The target is the glycine cleavage system H protein from Lentisphaerota.

Target sequence: MKRYTKEHEWVEIKGTEAYIGVTAFAAKELGDITFVEMQPEGTDLIIGDVLGTIESVKAASDVYSPISGTVAAINTDLEEEPGIINNSPEEKGWVCKLDNIDLVELDELMTKEQYDKYLKETSTPSKK

Starting nanobody, numbered sequentially along the chain: EVQLVESGGGLVQPGGSLRLSCAASGRTSSINVMAWFRQAPGQEREFVAGILLIYDVPLYADSVRGRFTNSRDNSKNTLYLQMNSLRAEDTAVYYCAALESGRIPRTFGASDFDYWGQGTLVTVSS

Co-folded model of the target and the binder:
Amino acid sequence: MKRYTKEHEWVEIKGTEAYIGVTAFAAKELGDITFVEMQPEGTDLIIGDVLGTIESVKAASDVYSPISGTVAAINTDLEEEPGIINNSPEEKGWVCKLDNIDLVELDELMTKEQYDKYLKETSTPSKK
Amino acid sequence: EVQLVESGGGLVQPGGSLRLSCAASGRTSSINVMAWFRQAPGQEREFVAGILLIYDVPLYADSVRGRFTNSRDNSKNTLYLQMNSLRAEDTAVYYCAALESGRIPRTFGASDFDYWGQGTLVTVSS
Repeated sequence: MKRYTKEHEWVEIKGTEAYIGVTAFAAKELGDITFVEMQPEGTDLIIGDVLGTIESVKAASDVYSPISGTVAAINTDLEEEPGIINNSPEEKGWVCKLDNIDLVELDELMTKEQYDKYLKETSTPSKK
Repeated sequence: EVQLVESGGGLVQPGGSLRLSCAASGRTSSINVMAWFRQAPGQEREFVAGILLIYDVPLYADSVRGRFTNSRDNSKNTLYLQMNSLRAEDTAVYYCAALESGRIPRTFGASDFDYWGQGTLVTVSS
């Protein structure tokens, strides 16, 4: 089960760790991803800190941490194959995982249903 | 002001099974983690299994992974521990514990938990 931010990040708790990535929507908006750089292991983060940067052929975007914690690992597969984010954004395309997390912070994040509604309300500006 | 009551302990032969229950009452909506610990004579309490209640995420100590399964009945505020393939080294008093804080350490120890049950004895002996 995932929680989502308005900045198009997702978090999923597995064991005592939180896996983080960007949503399928964000991956599609960025286009072909060519480079990923995450904060190193051991970095302490609070909600909203820059977790890292994703670059595509079109743009570069910051990834913000959905929750507080310490970087436990980064996804090293993305160093050679950043396109995993395009092909499997919400599964194999995780960018880092955090430990020392605080579950209470998840209450501030959107469910999948809330996120899908948010996308519909904000991703159709041409209908104004 | 959370009360925890364990049940289901008893005597069982090696290879057998038991199911423990932990009924929680009182101010249970404030609980973020429920867990099972065990204590053998002369040993410290050790983490066995737990569940992160917001997502029902199961946690297991390496010594029980694959043999024990925890689960929760949301309608009854009850945590279960299904213990299969029991071994003599599983003999212990089993305790239910609850944690209000959402702060999740890398590994759980007894000092992390706020509320404790009285314990239920499990004896694995031929």

All structures here are computed, and each change in binding reflects how a prediction rates the interface, not a measurement.

## Variant 1: I54T, L59P, R103D

In the nanobody's CDR2, I54 rests on target L103 and L59 on target G15 and T16. In CDR3, R103 lies against target D102 and hydrogen-bonds to the backbone of target N100.

Together the mutations are a predicted loss, and the model cannot place the nanobody confidently. An aspartate beside target D102 may be repelled, though either CDR2 mutation could also be responsible.

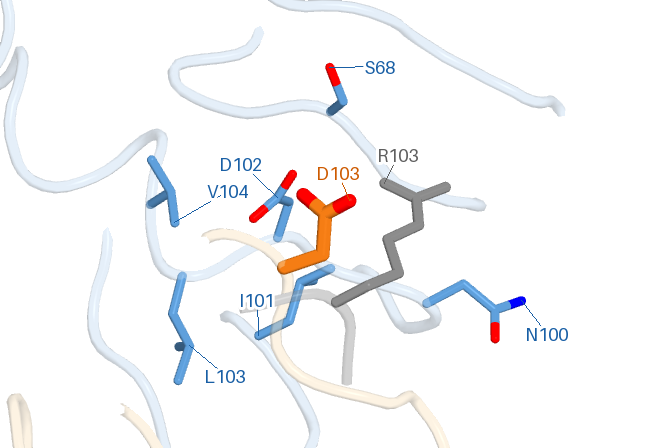
R103D laid onto the baseline pose near target N100 and D102, with the old side chain gray, the new one orange and target residues blue. These views use one predicted model apiece and draw its polar contacts as dashes; a bond that most other predictions lack is treated as absent in the text.

## Variant 2: Y55R, G102A, R106G

Y55 in CDR2 covers target M1, R3 and L106. In CDR3, G102 shares a backbone hydrogen bond with target L103, and R106 forms a salt bridge with target D99.

This combination is predicted to destabilize the complex, and no reliable pose emerges. Glycine cannot keep the salt bridge, and arginine at 55 would bring positive charge close to target R3.

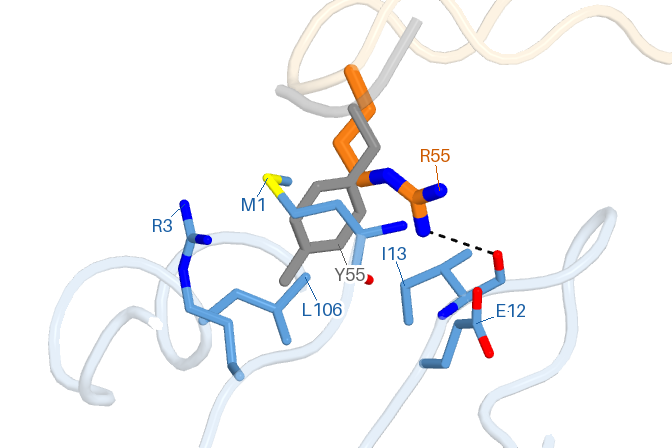
Y55R with target M1, R3 and L106.

## Variant 3: G102D, R103L

These CDR3 neighbors hydrogen-bond to the target's backbone, G102 at L103 and R103 at N100.

The predicted effect is negative, with the binding position uncertain. Adding an acid and removing a base probably suits the area around target D102 poorly.

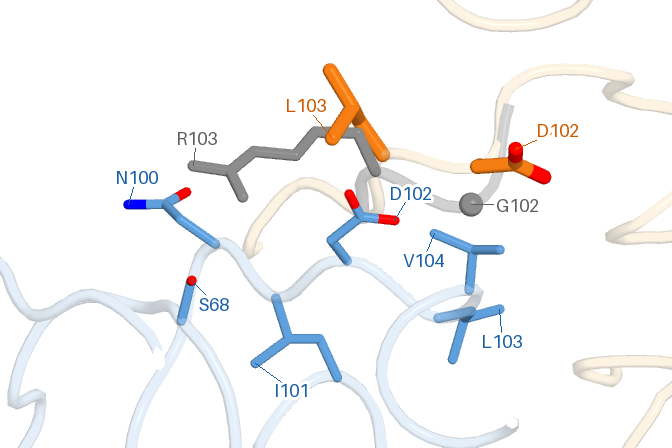
G102D and R103L with target N100, D102 and L103.

## Variant 4: Y55R, R103K, P105V

Y55 touches target M1, R3 and L106, R103 meets target N100 and D102, and CDR3's P105 only grazes target T16 and N100.

The result is a poorer predicted binder with no dependable pose. Lysine preserves the charge at 103, but that is not enough in this combination.

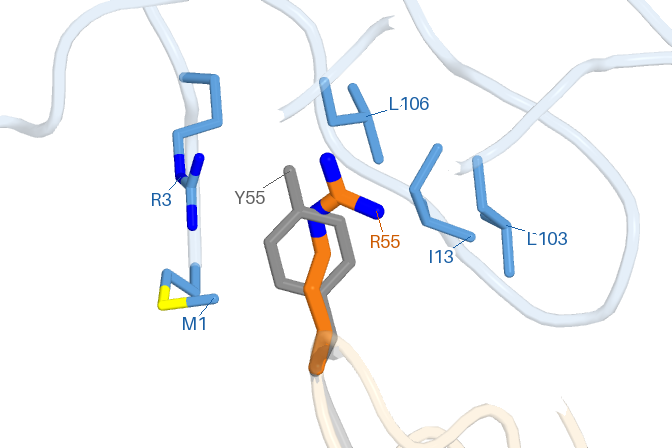
Y55R laid onto the baseline pose near target M1, R3 and L106.

## Variant 5: L52E

L52 in CDR2 sits against target L103.

This single mutation gives a predicted loss, and the model no longer settles on a pose. A charged carboxylate is likely a poor partner for that hydrophobic leucine.

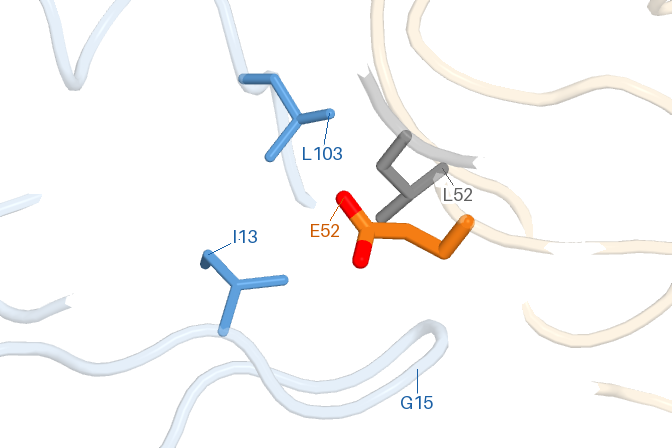
L52E with target I13, G15 and L103.

## Variant 6: V57Y

V57 in CDR2 touches target G15.

Tyrosine brings a predicted gain, and this variant becomes the baseline. Y57 still lies on the glycine, whose lack of a side chain may leave room for a ring. Its neighbors shift: I54 reaches target V104, while Y55 trades target L106 for L103 and hydrogen-bonds to the backbone of target G15. L59 loses its contacts. The benefit may come from this wider resettling of CDR2.

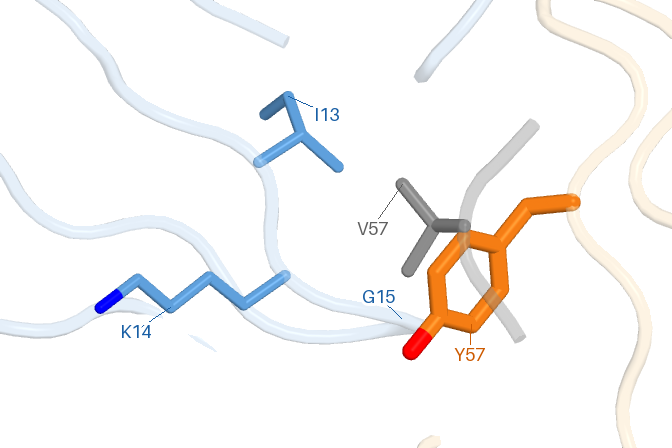
V57Y with target I13, K14 and G15.

## Variant 7: Y55H, R106K

Besides its hydrogen bond, Y55 now contacts target M1, I13 and L103. R106 lies against target D99 and makes a backbone hydrogen bond with target T16.

Predicted binding is essentially unchanged, so the baseline stays. H55 keeps the hydrogen bond and target I13, I54 picks up target M1 and L106, and K106 forms a salt bridge with target D99. These may offset the contacts lost elsewhere.

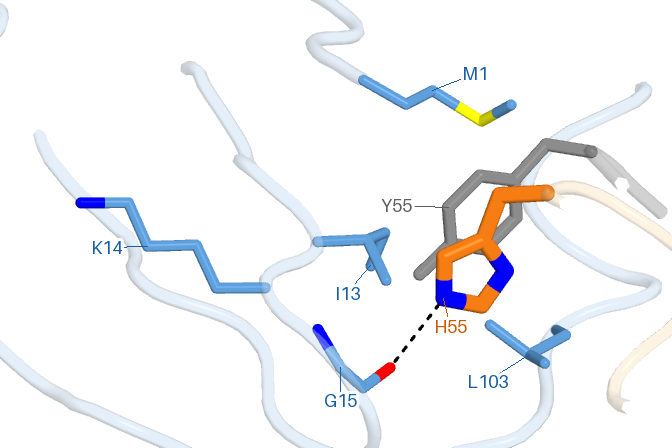
Y55H with target M1, I13, G15 and L103.

## Variant 8: Y55L, G102S

Y55 spans target M1, I13, G15 and L103, while G102 now only brushes target residues 101 to 103.

The pair yields a large predicted gain and becomes the baseline. S102 hydrogen-bonds to target D102, pairs backbone to backbone with target L103 and touches target V104. L55 settles on target M1 and D107, and Y57 takes over target I13 and the hydrogen bond to G15. Serine's small hydroxyl plausibly anchors CDR3 while leucine lets CDR2 repack, but their contributions cannot be separated.

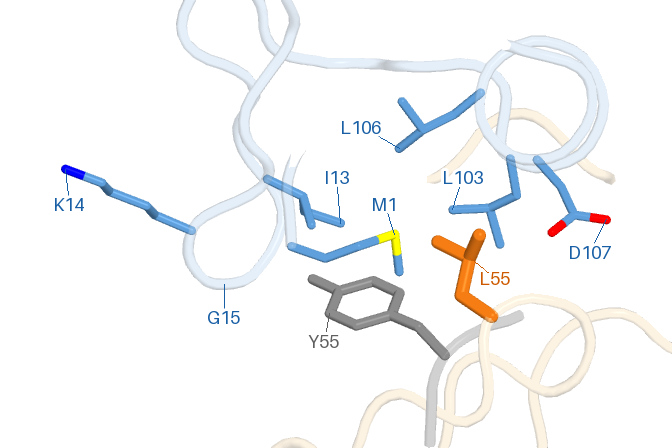
Y55L with target M1, I13, G15 and D107.

## Variant 9: S102R, R106H

S102 hydrogen-bonds to target D102 and L103, and R106 currently forms a salt bridge with target E17 while touching target D99.

The predicted effect is strongly negative. R102 gains a salt bridge with target D102 and keeps the backbone bond, but H106 loses both its salt bridge and target D99. Mostly neutral histidine may serve these acids poorly, or arginine may be too bulky at 102.

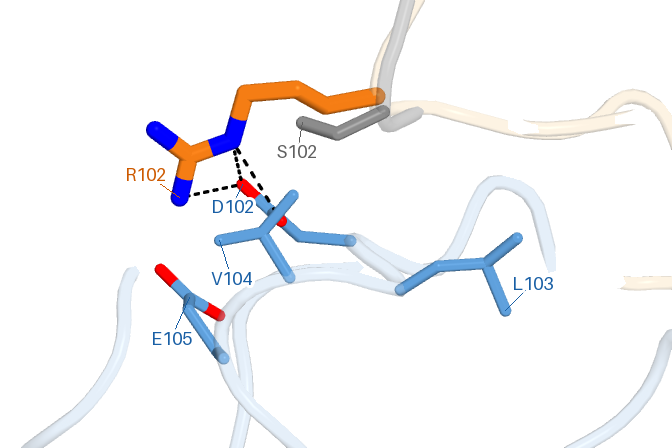
S102R with target D102, L103 and V104.

## Variant 10: N32Y, I54R, L55W

N32 in CDR1 skims target L103 and V104. I54 contacts both of those and target D107, and L55 touches target M1 and D107.

This is a poorer predicted binder. Y32 remains peripheral, W55 lies on target M1 and L106, and Y57 loses target I13. R54 forms a salt bridge with target D107 but gives up isoleucine's hydrophobic contacts, possibly an unfavorable trade.

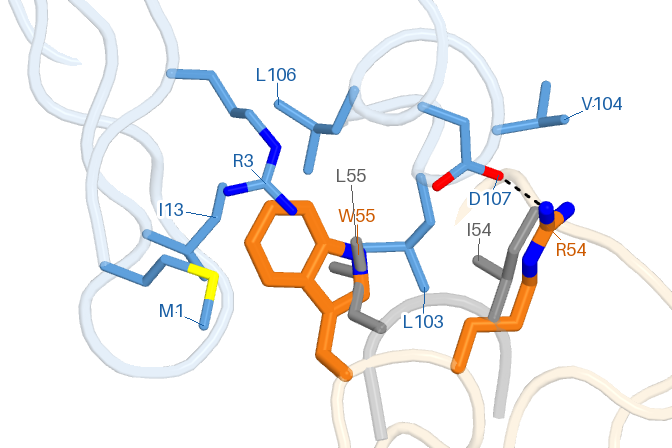
L55W and I54R with target M1, L103, V104, L106 and D107.

## Variant 11: L52V

L52 still leans on target L103.

Trimming it to valine causes a large predicted loss and leaves the pose unresolved. With these neighboring residues, the shorter, branched side chain may fit less well, but there are no trustworthy contacts to confirm that.

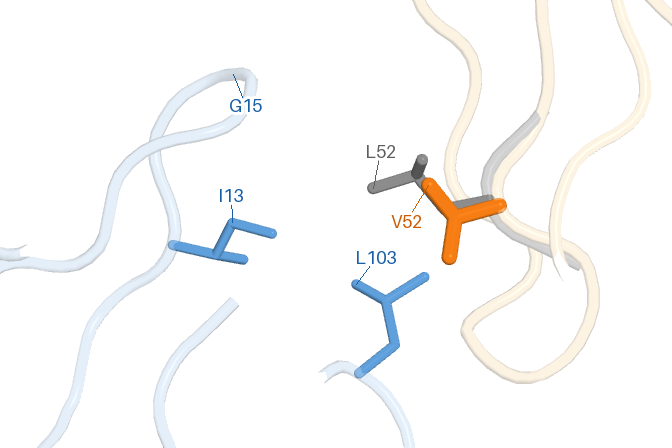
L52V laid onto the baseline pose near target I13, G15 and L103.

## Variant 12: L55E, S102G, R106K

L55 touches target M1 and D107, S102 hydrogen-bonds to target D102 and L103, and R106 pairs with target E17.

The mutations are predicted to destabilize the complex considerably. E55 forms a salt bridge with target R3 and K106 keeps one with target E17, but G102 makes neither of serine's hydrogen bonds. Losing that anchor may outweigh the charge pairs.

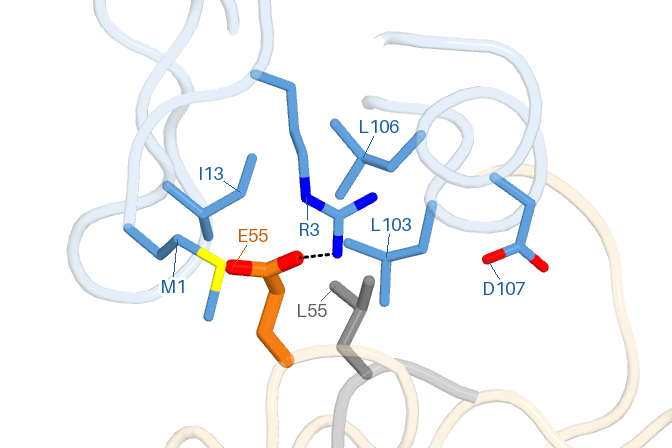
L55E with target M1, R3, I13 and L106.

## Variant 13: L52V, I104L, F108L

L52 contacts target L103. In CDR3, I104 sits among target T16, I101 and L103, with a backbone hydrogen bond to I101, and F108 rests on target T16.

The trio is predicted to stabilize the complex and becomes the baseline. V52 still reaches target L103, L104 keeps the backbone bond and its packing with target T16 and L103, and L108 stays on target T16. R103 gains a salt bridge with target D102.

L52V alone was a large predicted loss, so its effect apparently depends on one or both CDR3 mutations. Perhaps the hydrophobic side chains around target L103 fit as a set.

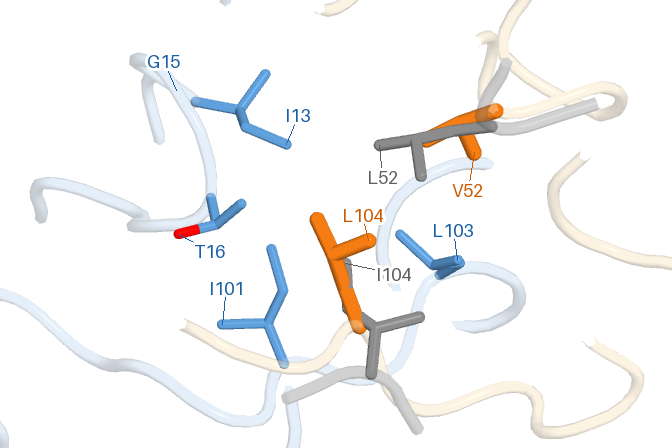
I104L and L52V with target T16, I101 and L103.

## Variant 14: N32H, S102A, P105I

N32 lightly touches target L103 and V104, S102 hydrogen-bonds to target D102 and L103, and P105 grazes target T16.

A large predicted loss follows, without a credible pose. Alanine lacks serine's hydroxyl, and replacing proline may loosen CDR3, so there is more than one plausible cause.

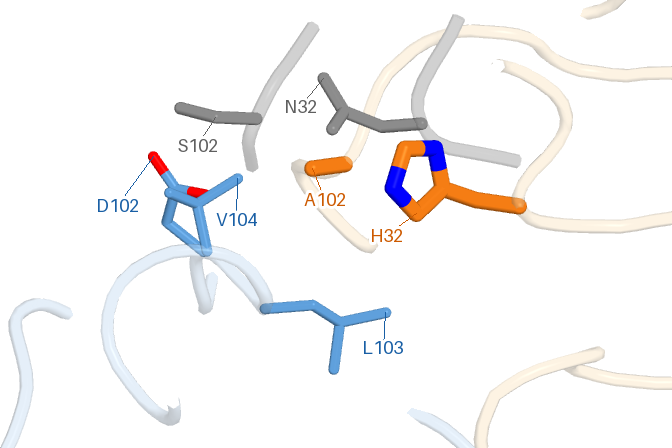
S102A and N32H with target D102, L103 and V104.

## Variant 15: P105L, R106Q

P105 is at the edge of target T16, and R106 now forms its salt bridge with target D99.

This variant is a much poorer predicted binder. L105 makes only glancing contacts. Q106 keeps the backbone bond to target T16 and still touches target D99, but cannot form a salt bridge. The missing charge, the missing proline or both may be responsible.

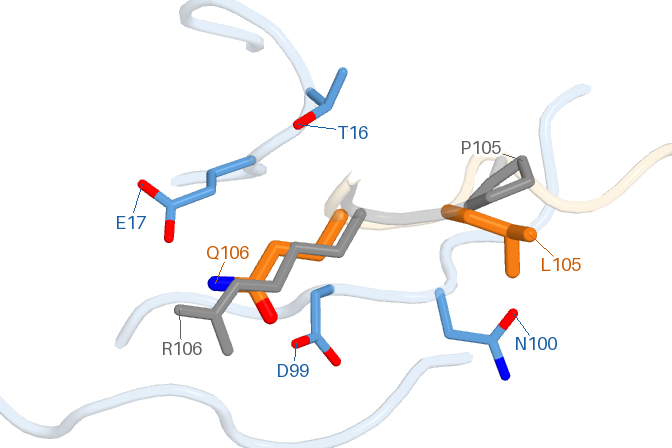
R106Q and P105L with target T16, E17, D99 and N100.

## Variant 16: P105T

Here only P105 changes, a residue that hardly meets target T16.

The predicted effect is sharply negative, and the nanobody cannot be placed with confidence. So slight a contact does not explain this. Proline restricts the backbone and probably holds its CDR3 neighbors in position, consistent with the predicted losses in every variant that replaces it.

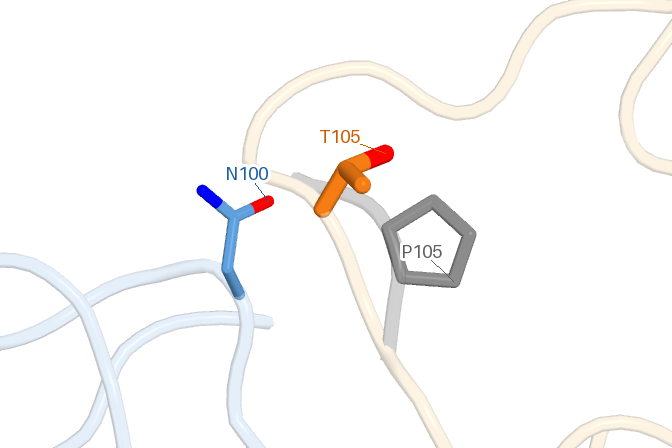
P105T with target N100.

## Variant 17: I54L, L104I

I54 touches target D107, while L104 lies on target T16 and L103 and bonds to the backbone of target I101.

Swapping these isomers produces a large predicted loss. I104 keeps those contacts, but L54 moves to target M1, V52 loses target L103, and L55 leaves target L106 and D107. Side-chain branching seems to matter to how CDR2 sits, although neither mutation is isolated.

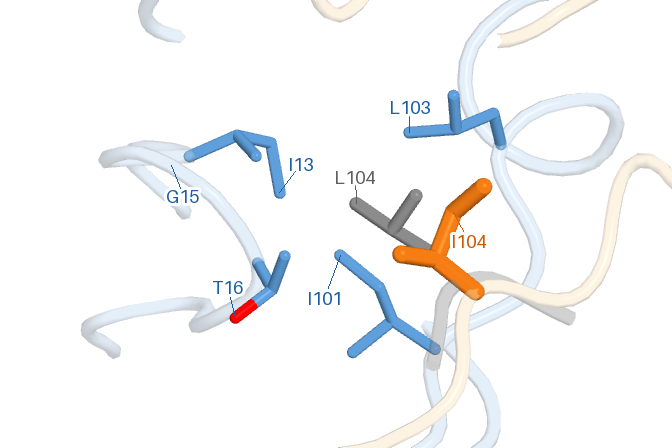
L104I with target T16, I101 and L103.

## Variant 18: I54K, S102G

I54 rests against target D107, and S102 hydrogen-bonds to target D102 and L103.

The pair is predicted to destabilize the complex substantially. K54 forms a salt bridge with target D107 and touches target L103. However, G102 loses both hydrogen bonds, and R103 loses its salt bridge with target D102. As in variant 12, a weakened CDR3 anchor is a plausible cause.

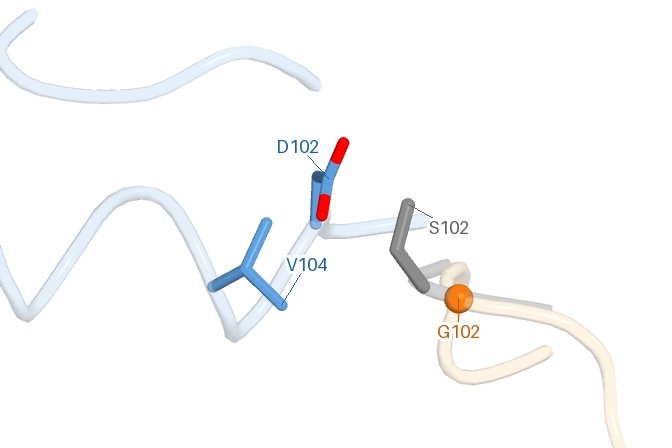
S102G with target D102 and V104.

## What the predictions favor

The best design is variant 13, carrying L52V, Y55L, V57Y, G102S, I104L and F108L. It is a far better predicted binder than the start, with a confidently modelled interface.

Final sequence: EVQLVESGGGLVQPGGSLRLSCAASGRTSSINVMAWFRQAPGQEREFVAGIVLILDYPLYADSVRGRFTNSRDNSKNTLYLQMNSLRAEDTAVYYCAALESSRLPRTLGASDFDYWGQGTLVTVSS

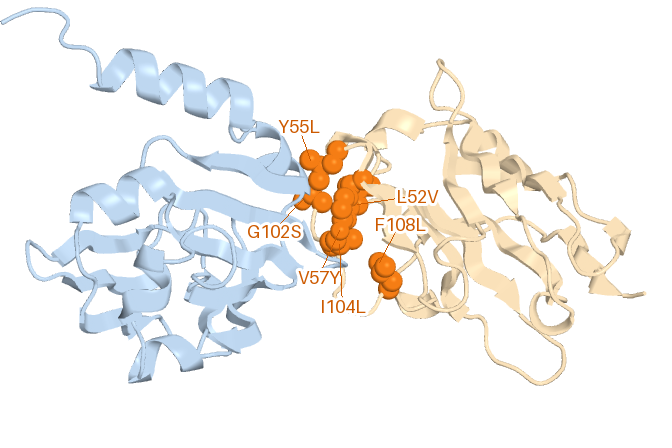
The final complex, with the target pale blue, the nanobody pale orange and side chains that differ from the start as orange spheres.

The predictions favor a CDR3 that hydrogen-bonds along the target's backbone at N100, I101 and L103. On the nanobody, that goes with a small hydroxyl at 102 and arginine at 103, both facing target D102. Position 106 appears to want a positive charge for target D99 or E17, and proline at 105 is worth keeping despite its scant contact.

Around target L103 and T16, the model prefers aliphatic side chains at nanobody positions 52, 104 and 108, chosen together. In CDR2, it favors isoleucine at 54 and leucine at 55 against target M1, L106 and D107, plus tyrosine at 57 beside target I13 and G15.

The predictions argue against an acid at nanobody position 52 and, less directly, at 102 or 103. They also discourage trading packing or hydrogen bonds for new salt bridges: the variants that pair position 54 with target D107, 55 with target R3 or 102 with target D102 in this way are all predicted losses, though each carries other mutations too.